Interviewer: The target is a bacterial STAS/SEC14 domain-containing protein, with this sequence: MPITYRVDAGEALILTTATGTLSDDDILAHKRALLDDPSVVPGMAELSDVRGVTELAVTTDGIRMFTSFDRTNARPDGRLAIVASEDFTFGTARMYQMGGAEDNVGVFRTVEEARDWLGLPTTE

The starting nanobody, numbered sequentially along its chain, is: QVQLVESGGGLVQAGGSLRLSCAASGSISSDSVRGWYRQAPGKQRELVAAITSERITIYADSVKGRFTLSRDNAKNTVYLQMNSLKPEDTAVYYCNVLSRRNYWGQGTQVTVSS

Predicted complex (target, then binder):
């Protein structure tokens, strides 16, 4: 599975990891899985680690669709932090951020920066 | 409760066309993402096309240029126009509504003979 996740109830956090080839369908399937998961509640933040992605098949139209979906169907106060170490994934995440989600999406190169932005303690 | 009614499937010769329809009944948001998935025997279900209320669309690479997804928000219906059909398009086609909840149709068979 190119996208996997777990819910950390203690931190009220969705921990998502993407690896390999990431496509528009993979992202839609992930959003569907979160909607179907009863442990995912309003206001829950997501930390999405995409450093394992080696190829992007995400399209400009896909990014616009995801931005539109998040505006109307996302958890009301939940923030998304994206961790991308490579320029190609970082640039794509910035495009998503700028597509109308700037206040609720953060893009970072390290997990520590992402956790700080989410207001979470640094890892022990 | 939302019910999805698919229609328009059937048997067609290669090179032919079909138009699938998916009407939603019940109360769903007009700003849902609507789409079509397909599952051929022995294969995993795959995305065919998806569309937003603003008509932003995405397509699987295998159908780009041949299939067109459109949306009539007033009728709460999406349409998949399938042109230049190939035997590898043979599958059960499922419509999907992704909103605050996730809904699937029962599926409609499309069979493309060579």
């Amino acid at each position: 599975m190119p996208i996997t996740y777990r819910v950390d109830a203690g931190e009220a956090l969705i921990l998502t990891t993407a690896t390999g080839t990431l496509s528009d369908d993979d992202i839609l399937a992930h959003k569907r899985a979160l909607l179907d998961d009863p442990s995912v509640v309003p206001g829950m933040a997501e930390l999405s680690d995409v450093r394992g992605v080696t190829e992007l098949a995400v399209t400009t139209d896909g990014i616009r669709m995801f931005t539109s979906f998040d505006r109307t169907n996302a958890r009301p106060d939940g923030r998304l932090a994206i961790v991308a170490s490579e320029d190609f994934t970082f640039g794509t995440a910035r495009m998503y951020q700028m597509g109308g989600a700037e206040d609720n999406v953060g893009v970072f190169r390290t997990v520590e920066e992402a956790r700080d932005w989410l207001g979470l303690p640094t890892t022990e | 409760q939302v019910q999805l009614v698919e229609s328009g499937g059937g048997l067609v010769q290669a090179g032919g066309s079909l138009r699938l329809s998916c009407a939603a009944s019940g109360s769903i948001s007009s700003d849902s993402v609507r789409g079509w998935y397909r599952q051929a025997p022995g294969k995993q279900r795959e995305l065919v096309a998806a569309i937003t209320s603003e008509r932003i669309t995405i397509y699987a690479d295998s159908v780009k240029g041949r299939f067109t997804l459109s949306r009539d928000n007033a009728k709460n219906t999406v349409y998949l126009q399938m042109n230049s059909l190939k035997p590898e398009d043979t599958a059960v086609y499922y419509c999907n509504v992704l909103s605050r909840r996730n809904y699937w149709g029962q599926g409609t068979q499309v069979t493309v003979s060579s």

Designer: All structures and binding effects here are predicted by computer, not measured at the bench.

Interviewer: The first step is S99T, in the binder's CDR3. What happens?

Designer: It is predicted to bind far worse. Ser99 only grazes the target's Leu35, Phe69 and Asn73, yet with threonine the model finds no reliable binding arrangement. There may be little room for an extra methyl group. The starting design remains the parent.

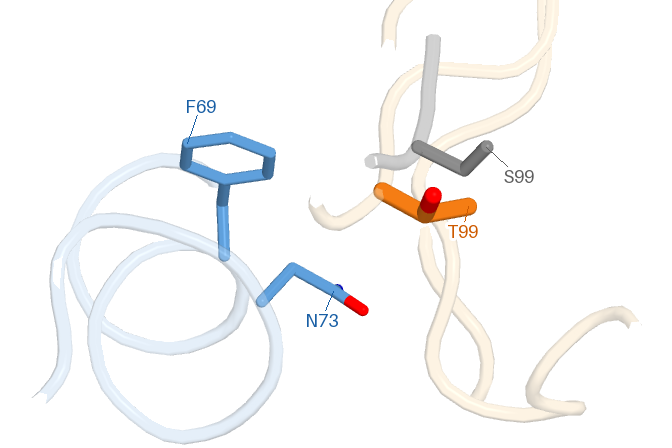
S99T beside the target's Phe69 and Asn73, with the old side chain gray, the new one orange and target residues blue. Dashes in these pictures mark polar contacts in a single prediction; only those that persist from model to model count as bonds in the text.

Interviewer: What about E54D, in CDR2?

Designer: Predicted affinity rises, and this becomes the parent. Glu54 forms a hydrogen bond with the target's Ser68 and a salt bridge with its Arg71, whereas the shorter aspartate just brushes Ser68. Giving up those interactions does not explain the gain.

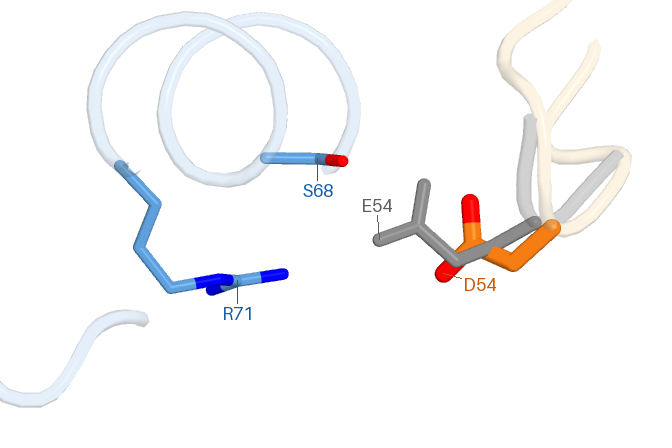
E54D with the target's Ser68 and Arg71.

Interviewer: And T52N, in the same loop?

Designer: Predicted binding is about the same, so the parent stays. Both side chains rest against the target's Met65, and the binder's Asn102 picks up some packing against the target's Asp36. Either small polar residue seems acceptable here.

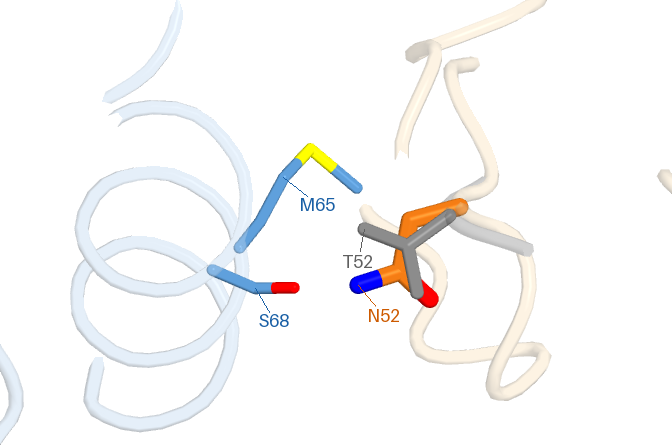
T52N with the target's Met65 and Ser68.

Interviewer: How does S99T fare with Asp54 in place?

Designer: It is a poorer predicted binder than the parent and is set aside. This time threonine hydrogen-bonds to the target's Asn73, and the binder's Asn102 adds packing against the target's Asp36. Neither explains the decline, but threonine is disfavored in both backgrounds.

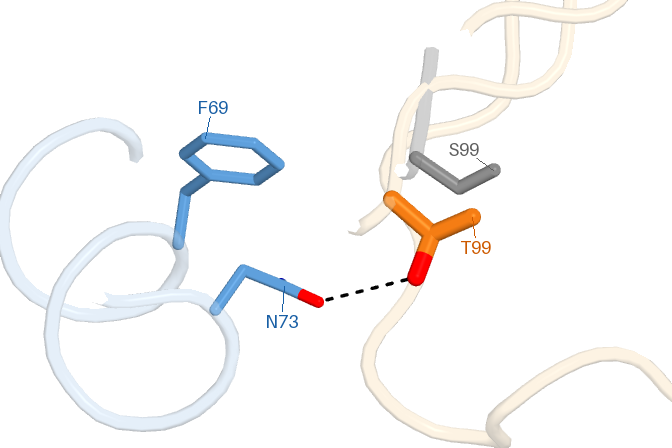
S99T with the target's Phe69 and Asn73.

Interviewer: Further along CDR3, what does N102S do?

Designer: By the model, it is less likely to bind. Asn102 lies against the target's Arg32 and hydrogen-bonds to its Asp36. Serine keeps the Arg32 contact but bonds to Asp36 through backbone, perhaps because it lacks the amide's reach. The binder's Arg100 also loses its backbone hydrogen bond to the target's Asn73.

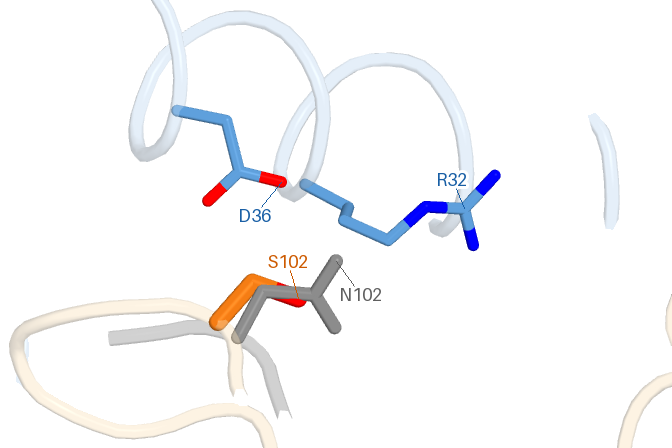
N102S with the target's Arg32 and Asp36.

Interviewer: What of L98M, also in CDR3?

Designer: Predicted affinity falls sharply. Leu98 nestles against the target's Arg32, Leu35 and Phe69. Methionine keeps these and reaches Leu28 and Lys31 too. The binder's Leu47 and Asn102 gain contacts, though its Arg100 loses the bond to the target's Asn73. Touching more is not fitting better: compact, branched leucine may suit this patch more than a long, flexible chain.

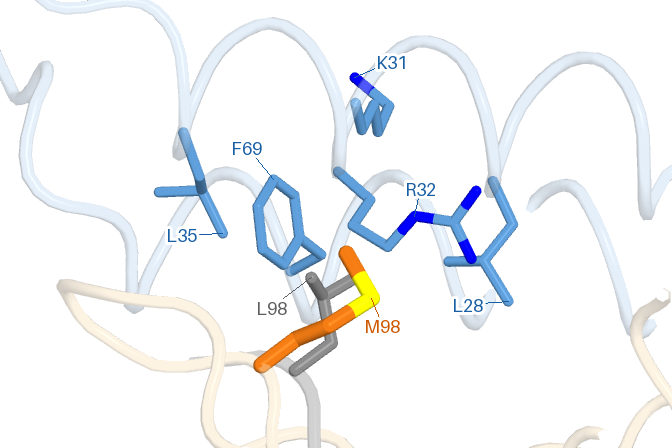
L98M among the target's Leu28, Lys31, Arg32, Leu35 and Phe69.

Interviewer: And N96K, at the base of that loop?

Designer: That is a much poorer predicted binder. Asn96 makes only glancing contact with the target's Arg32, and the lysine variant has no dependable placement. A longer, positively charged side chain could crowd or repel the arginine.

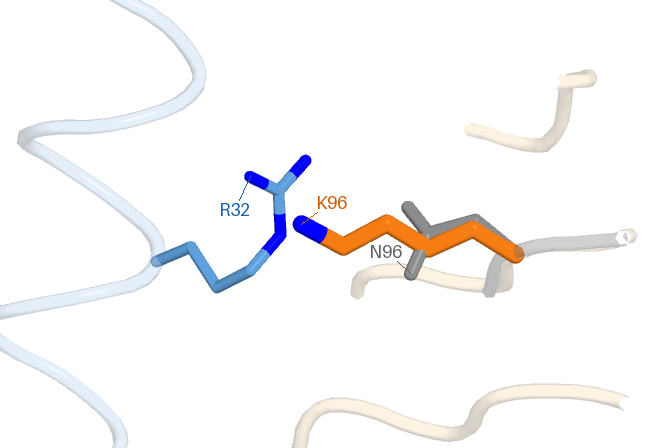
N96K, overlaid on the parent's pose, near the target's Arg32.

Interviewer: In CDR1, how does D31N turn out?

Designer: It is predicted to bind worse. Like aspartate, asparagine sits against the target's Thr72, hydrogen-bonds to it and makes a backbone hydrogen bond to Asn73. However, the binder's Arg100 loses its own bond to that target asparagine. The negative charge may also matter, with the target's Arg71 nearby.

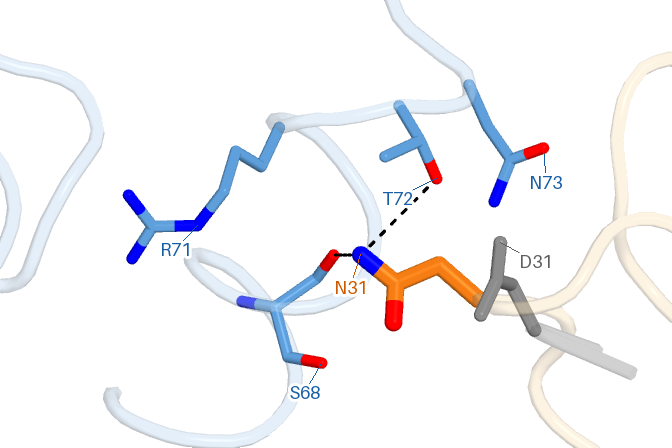
D31N with the target's Ser68, Arg71, Thr72 and Asn73.

Interviewer: What does S99D do in CDR3?

Designer: The model makes it far less likely to bind. Serine's light contacts give way to an uncertain complex. Aspartate is larger as well as charged, probably an awkward match beside the target's Leu35 and Phe69.

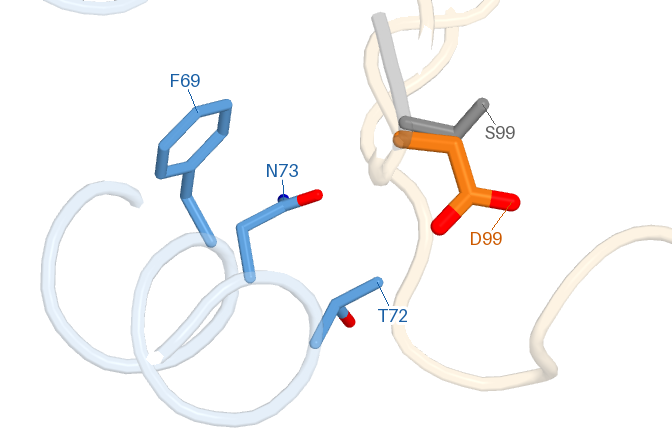
S99D with the target's Phe69, Thr72 and Asn73.

Interviewer: How about N102R?

Designer: Predicted affinity falls steeply. Asparagine engages the target's Arg32 and Asp36, but with arginine no convincing pose emerges. Although it could in principle pair with Asp36, it brings bulk and a like charge next to Arg32, which may outweigh that.

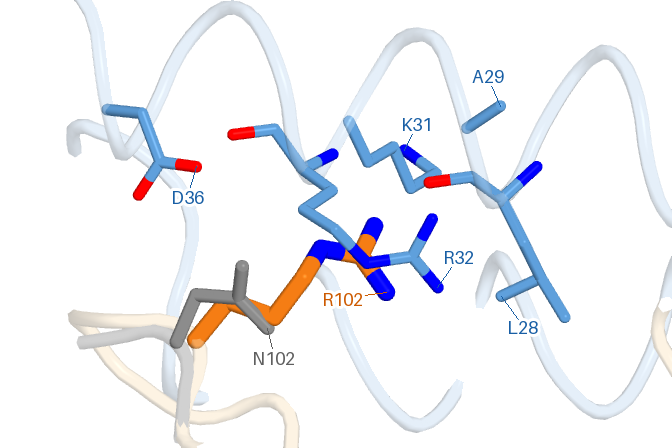
N102R, overlaid on the parent's pose, near the target's Lys31, Arg32 and Asp36.

Interviewer: And N96W?

Designer: It is predicted to bind much worse. Where asparagine skims the target's Arg32, tryptophan leaves the model unable to place the binder with confidence. Since neutral tryptophan fares as poorly as lysine, limited space is a plausible shared cause.

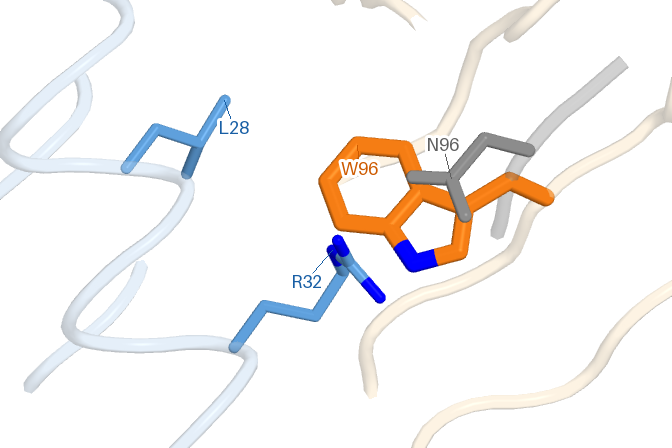
N96W with the target's Leu28 and Arg32.

Interviewer: What is the result of N102D?

Designer: A poorer predicted binder. Aspartate holds neither of asparagine's target partners, Arg32 and Asp36. The binder's Asn96 gains a hydrogen bond to the target's Arg32, while its Asp31 loses the backbone bond to the target's Asn73. Aspartate probably repels Asp36, and its side chain cannot donate a hydrogen bond as the amide does.

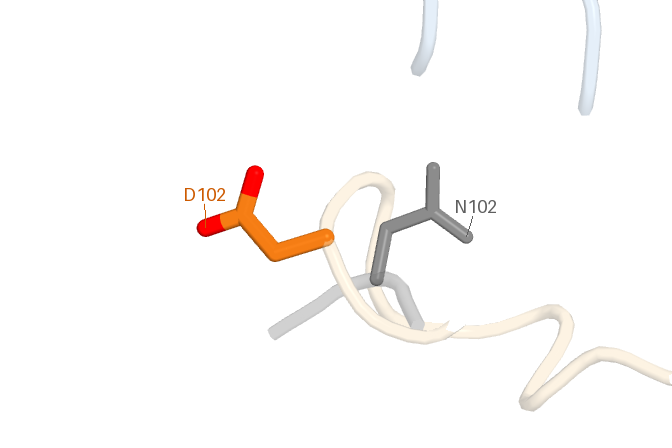
N102D, with the parent overlaid on the new pose and no target residue close enough to draw.

Interviewer: How does L98W compare with the parent?

Designer: It is far less likely to bind, by the model. Leucine's fit against the target's Arg32, Leu35 and Phe69 is replaced by no trustworthy arrangement. Taken with methionine, this suggests that shape matters here and hydrophobicity alone is not enough.

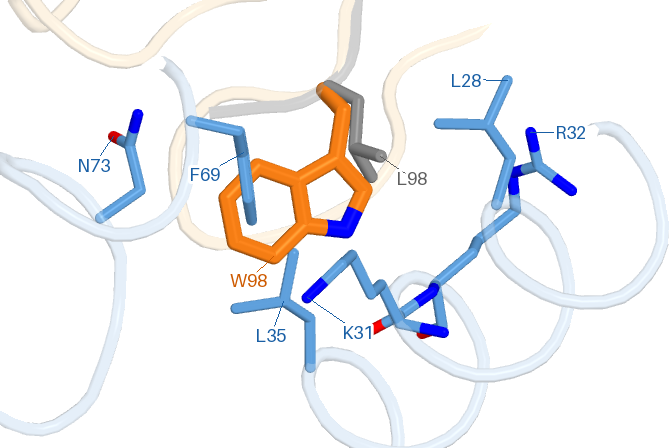
L98W, overlaid on the parent's pose, among the target's Leu28, Arg32, Leu35 and Phe69.

Interviewer: Back in CDR1, what about D31S?

Designer: Predicted affinity falls a long way. The binder adopts a different pose, with serine hydrogen-bonding to the target's Asp77 instead of Thr72 and Asn73. Both replacements at this position remove the charge, and serine also loses reach, so aspartate may help hold the loop in place.

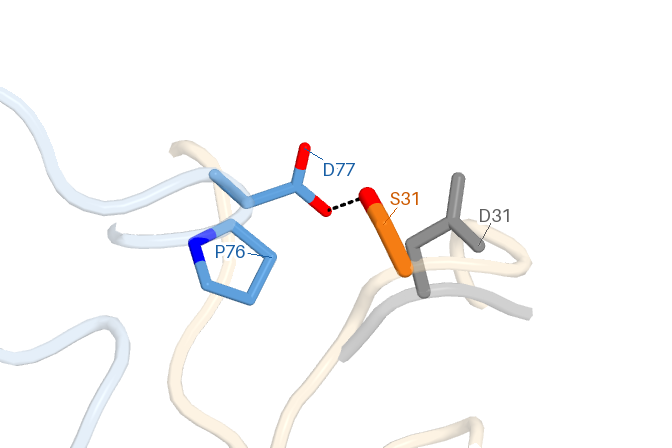
D31S, with the parent overlaid on the new pose, near the target's Pro76 and Asp77.

Interviewer: And R34M, in the same loop?

Designer: It is predicted to bind better and becomes the parent, retaining Asp54. Neither arginine nor methionine makes lasting contact with the target. Elsewhere, the binder's Ser29 gains a hydrogen bond to the target's Asn73, and its Asn102 packs against the target's Asp36. This position usually faces a nanobody's core, so methionine may support the loop better than a charged residue.

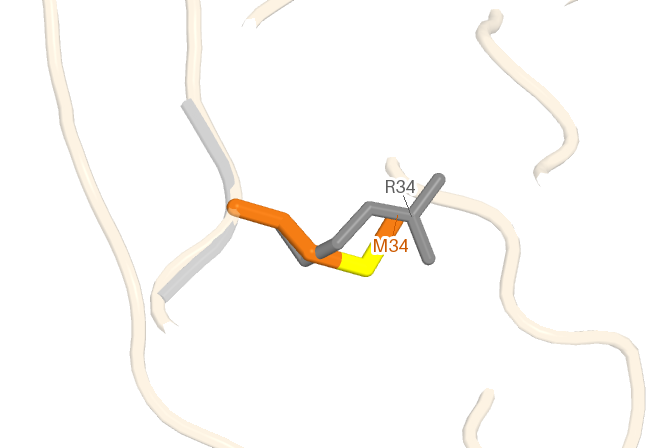
R34M, with no target residue close enough to draw.

Interviewer: Next door, what does V33T do?

Designer: It makes a far poorer predicted binder. Valine touches the target's Met65 and Phe69, while threonine keeps only Met65. The hydrogen bonds from the binder's Ser29 and Asp31 to the target's Asn73 and Thr72, respectively, also disappear. The two side chains have similar shapes, so the likely problem is a hydroxyl on a nonpolar surface.

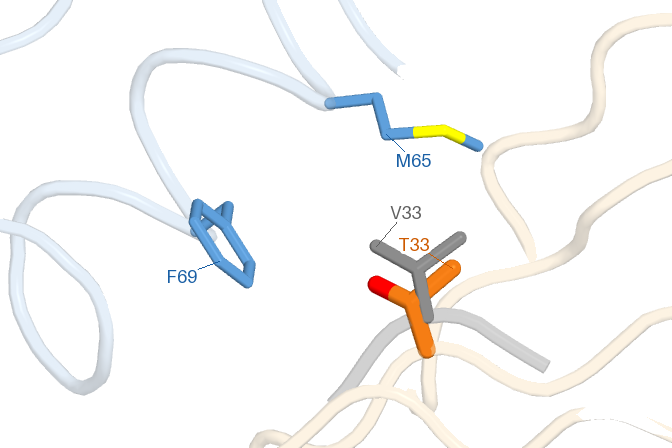
V33T with the target's Met65 and Phe69.

Interviewer: What about S99L, in CDR3?

Designer: It is predicted to bind far worse. Serine lightly contacts the target's Leu35, Phe69 and Asn73, but the leucine variant cannot be reliably positioned. Polar, charged and hydrophobic substitutions here all lose ground, and all are larger than serine, which points to size.

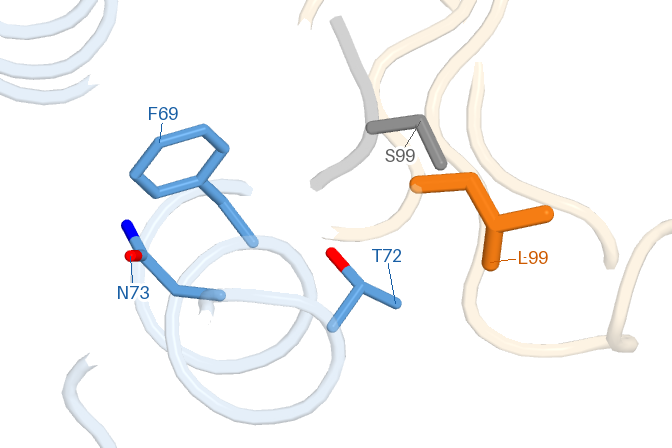
S99L with the target's Phe69, Thr72 and Asn73.

Interviewer: And I58R, in CDR2?

Designer: Predicted affinity falls greatly. Isoleucine leans on the target's Asp61 and Met65, and arginine yields no credible complex. Despite the acidic neighbor, this position seems to need nonpolar packing more than an opposite charge.

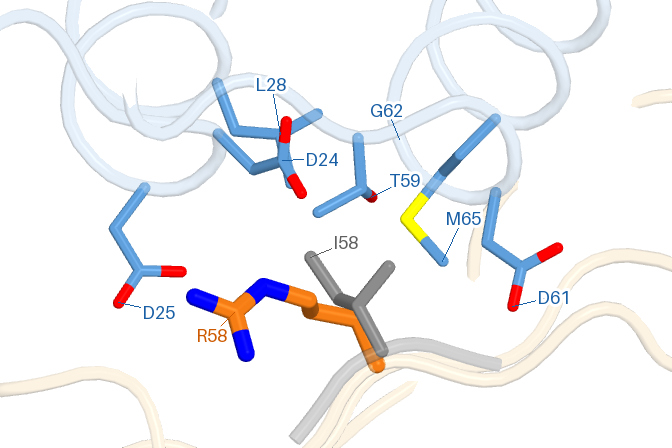
I58R near the target's Asp25, Leu28, Asp61 and Met65.

Interviewer: Which design comes out best overall?

Designer: The one carrying E54D and R34M. It is predicted to bind far better than the start, with a confidently modelled interface. Its sequence is: QVQLVESGGGLVQAGGSLRLSCAASGSISSDSVMGWYRQAPGKQRELVAAITSDRITIYADSVKGRFTLSRDNAKNTVYLQMNSLKPEDTAVYYCNVLSRRNYWGQGTQVTVSS

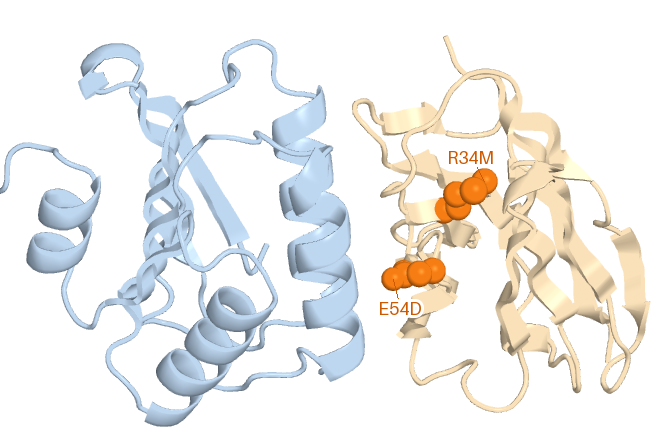
The final complex, with the target pale blue, the binder pale orange and the side chains at the E54D and R34M substitutions as orange spheres.

Interviewer: What does this target want from a binder?

Designer: The predictions favor close-fitting nonpolar side chains against its helices. The binder's Val33, Ala50, Ile56 and Ile58 gather around the target's Met65, joined by Thr52, where asparagine also serves. The binder's Val33 and Leu98 share the target's Phe69, and the framework's Tyr37 and Trp104 flank the target's Arg32.

Around these, the model favors specific polar partners. The binder's Asp31 hydrogen-bonds to the target's Thr72 and, in the final design, forms a salt bridge with Arg71. Its Asn102 offers a neutral amide to the target's Asp36, while its Ser29, Asp31 and Arg100 bond to the target's Asn73. Aspartate at binder position 54 and methionine at 34 are preferred despite little or no direct contact.

The predictions argue against enlarging the binder's Asn96 or Ser99, reshaping Leu98, making positions 33 or 58 polar, neutralizing Asp31, or shortening or charging Asn102.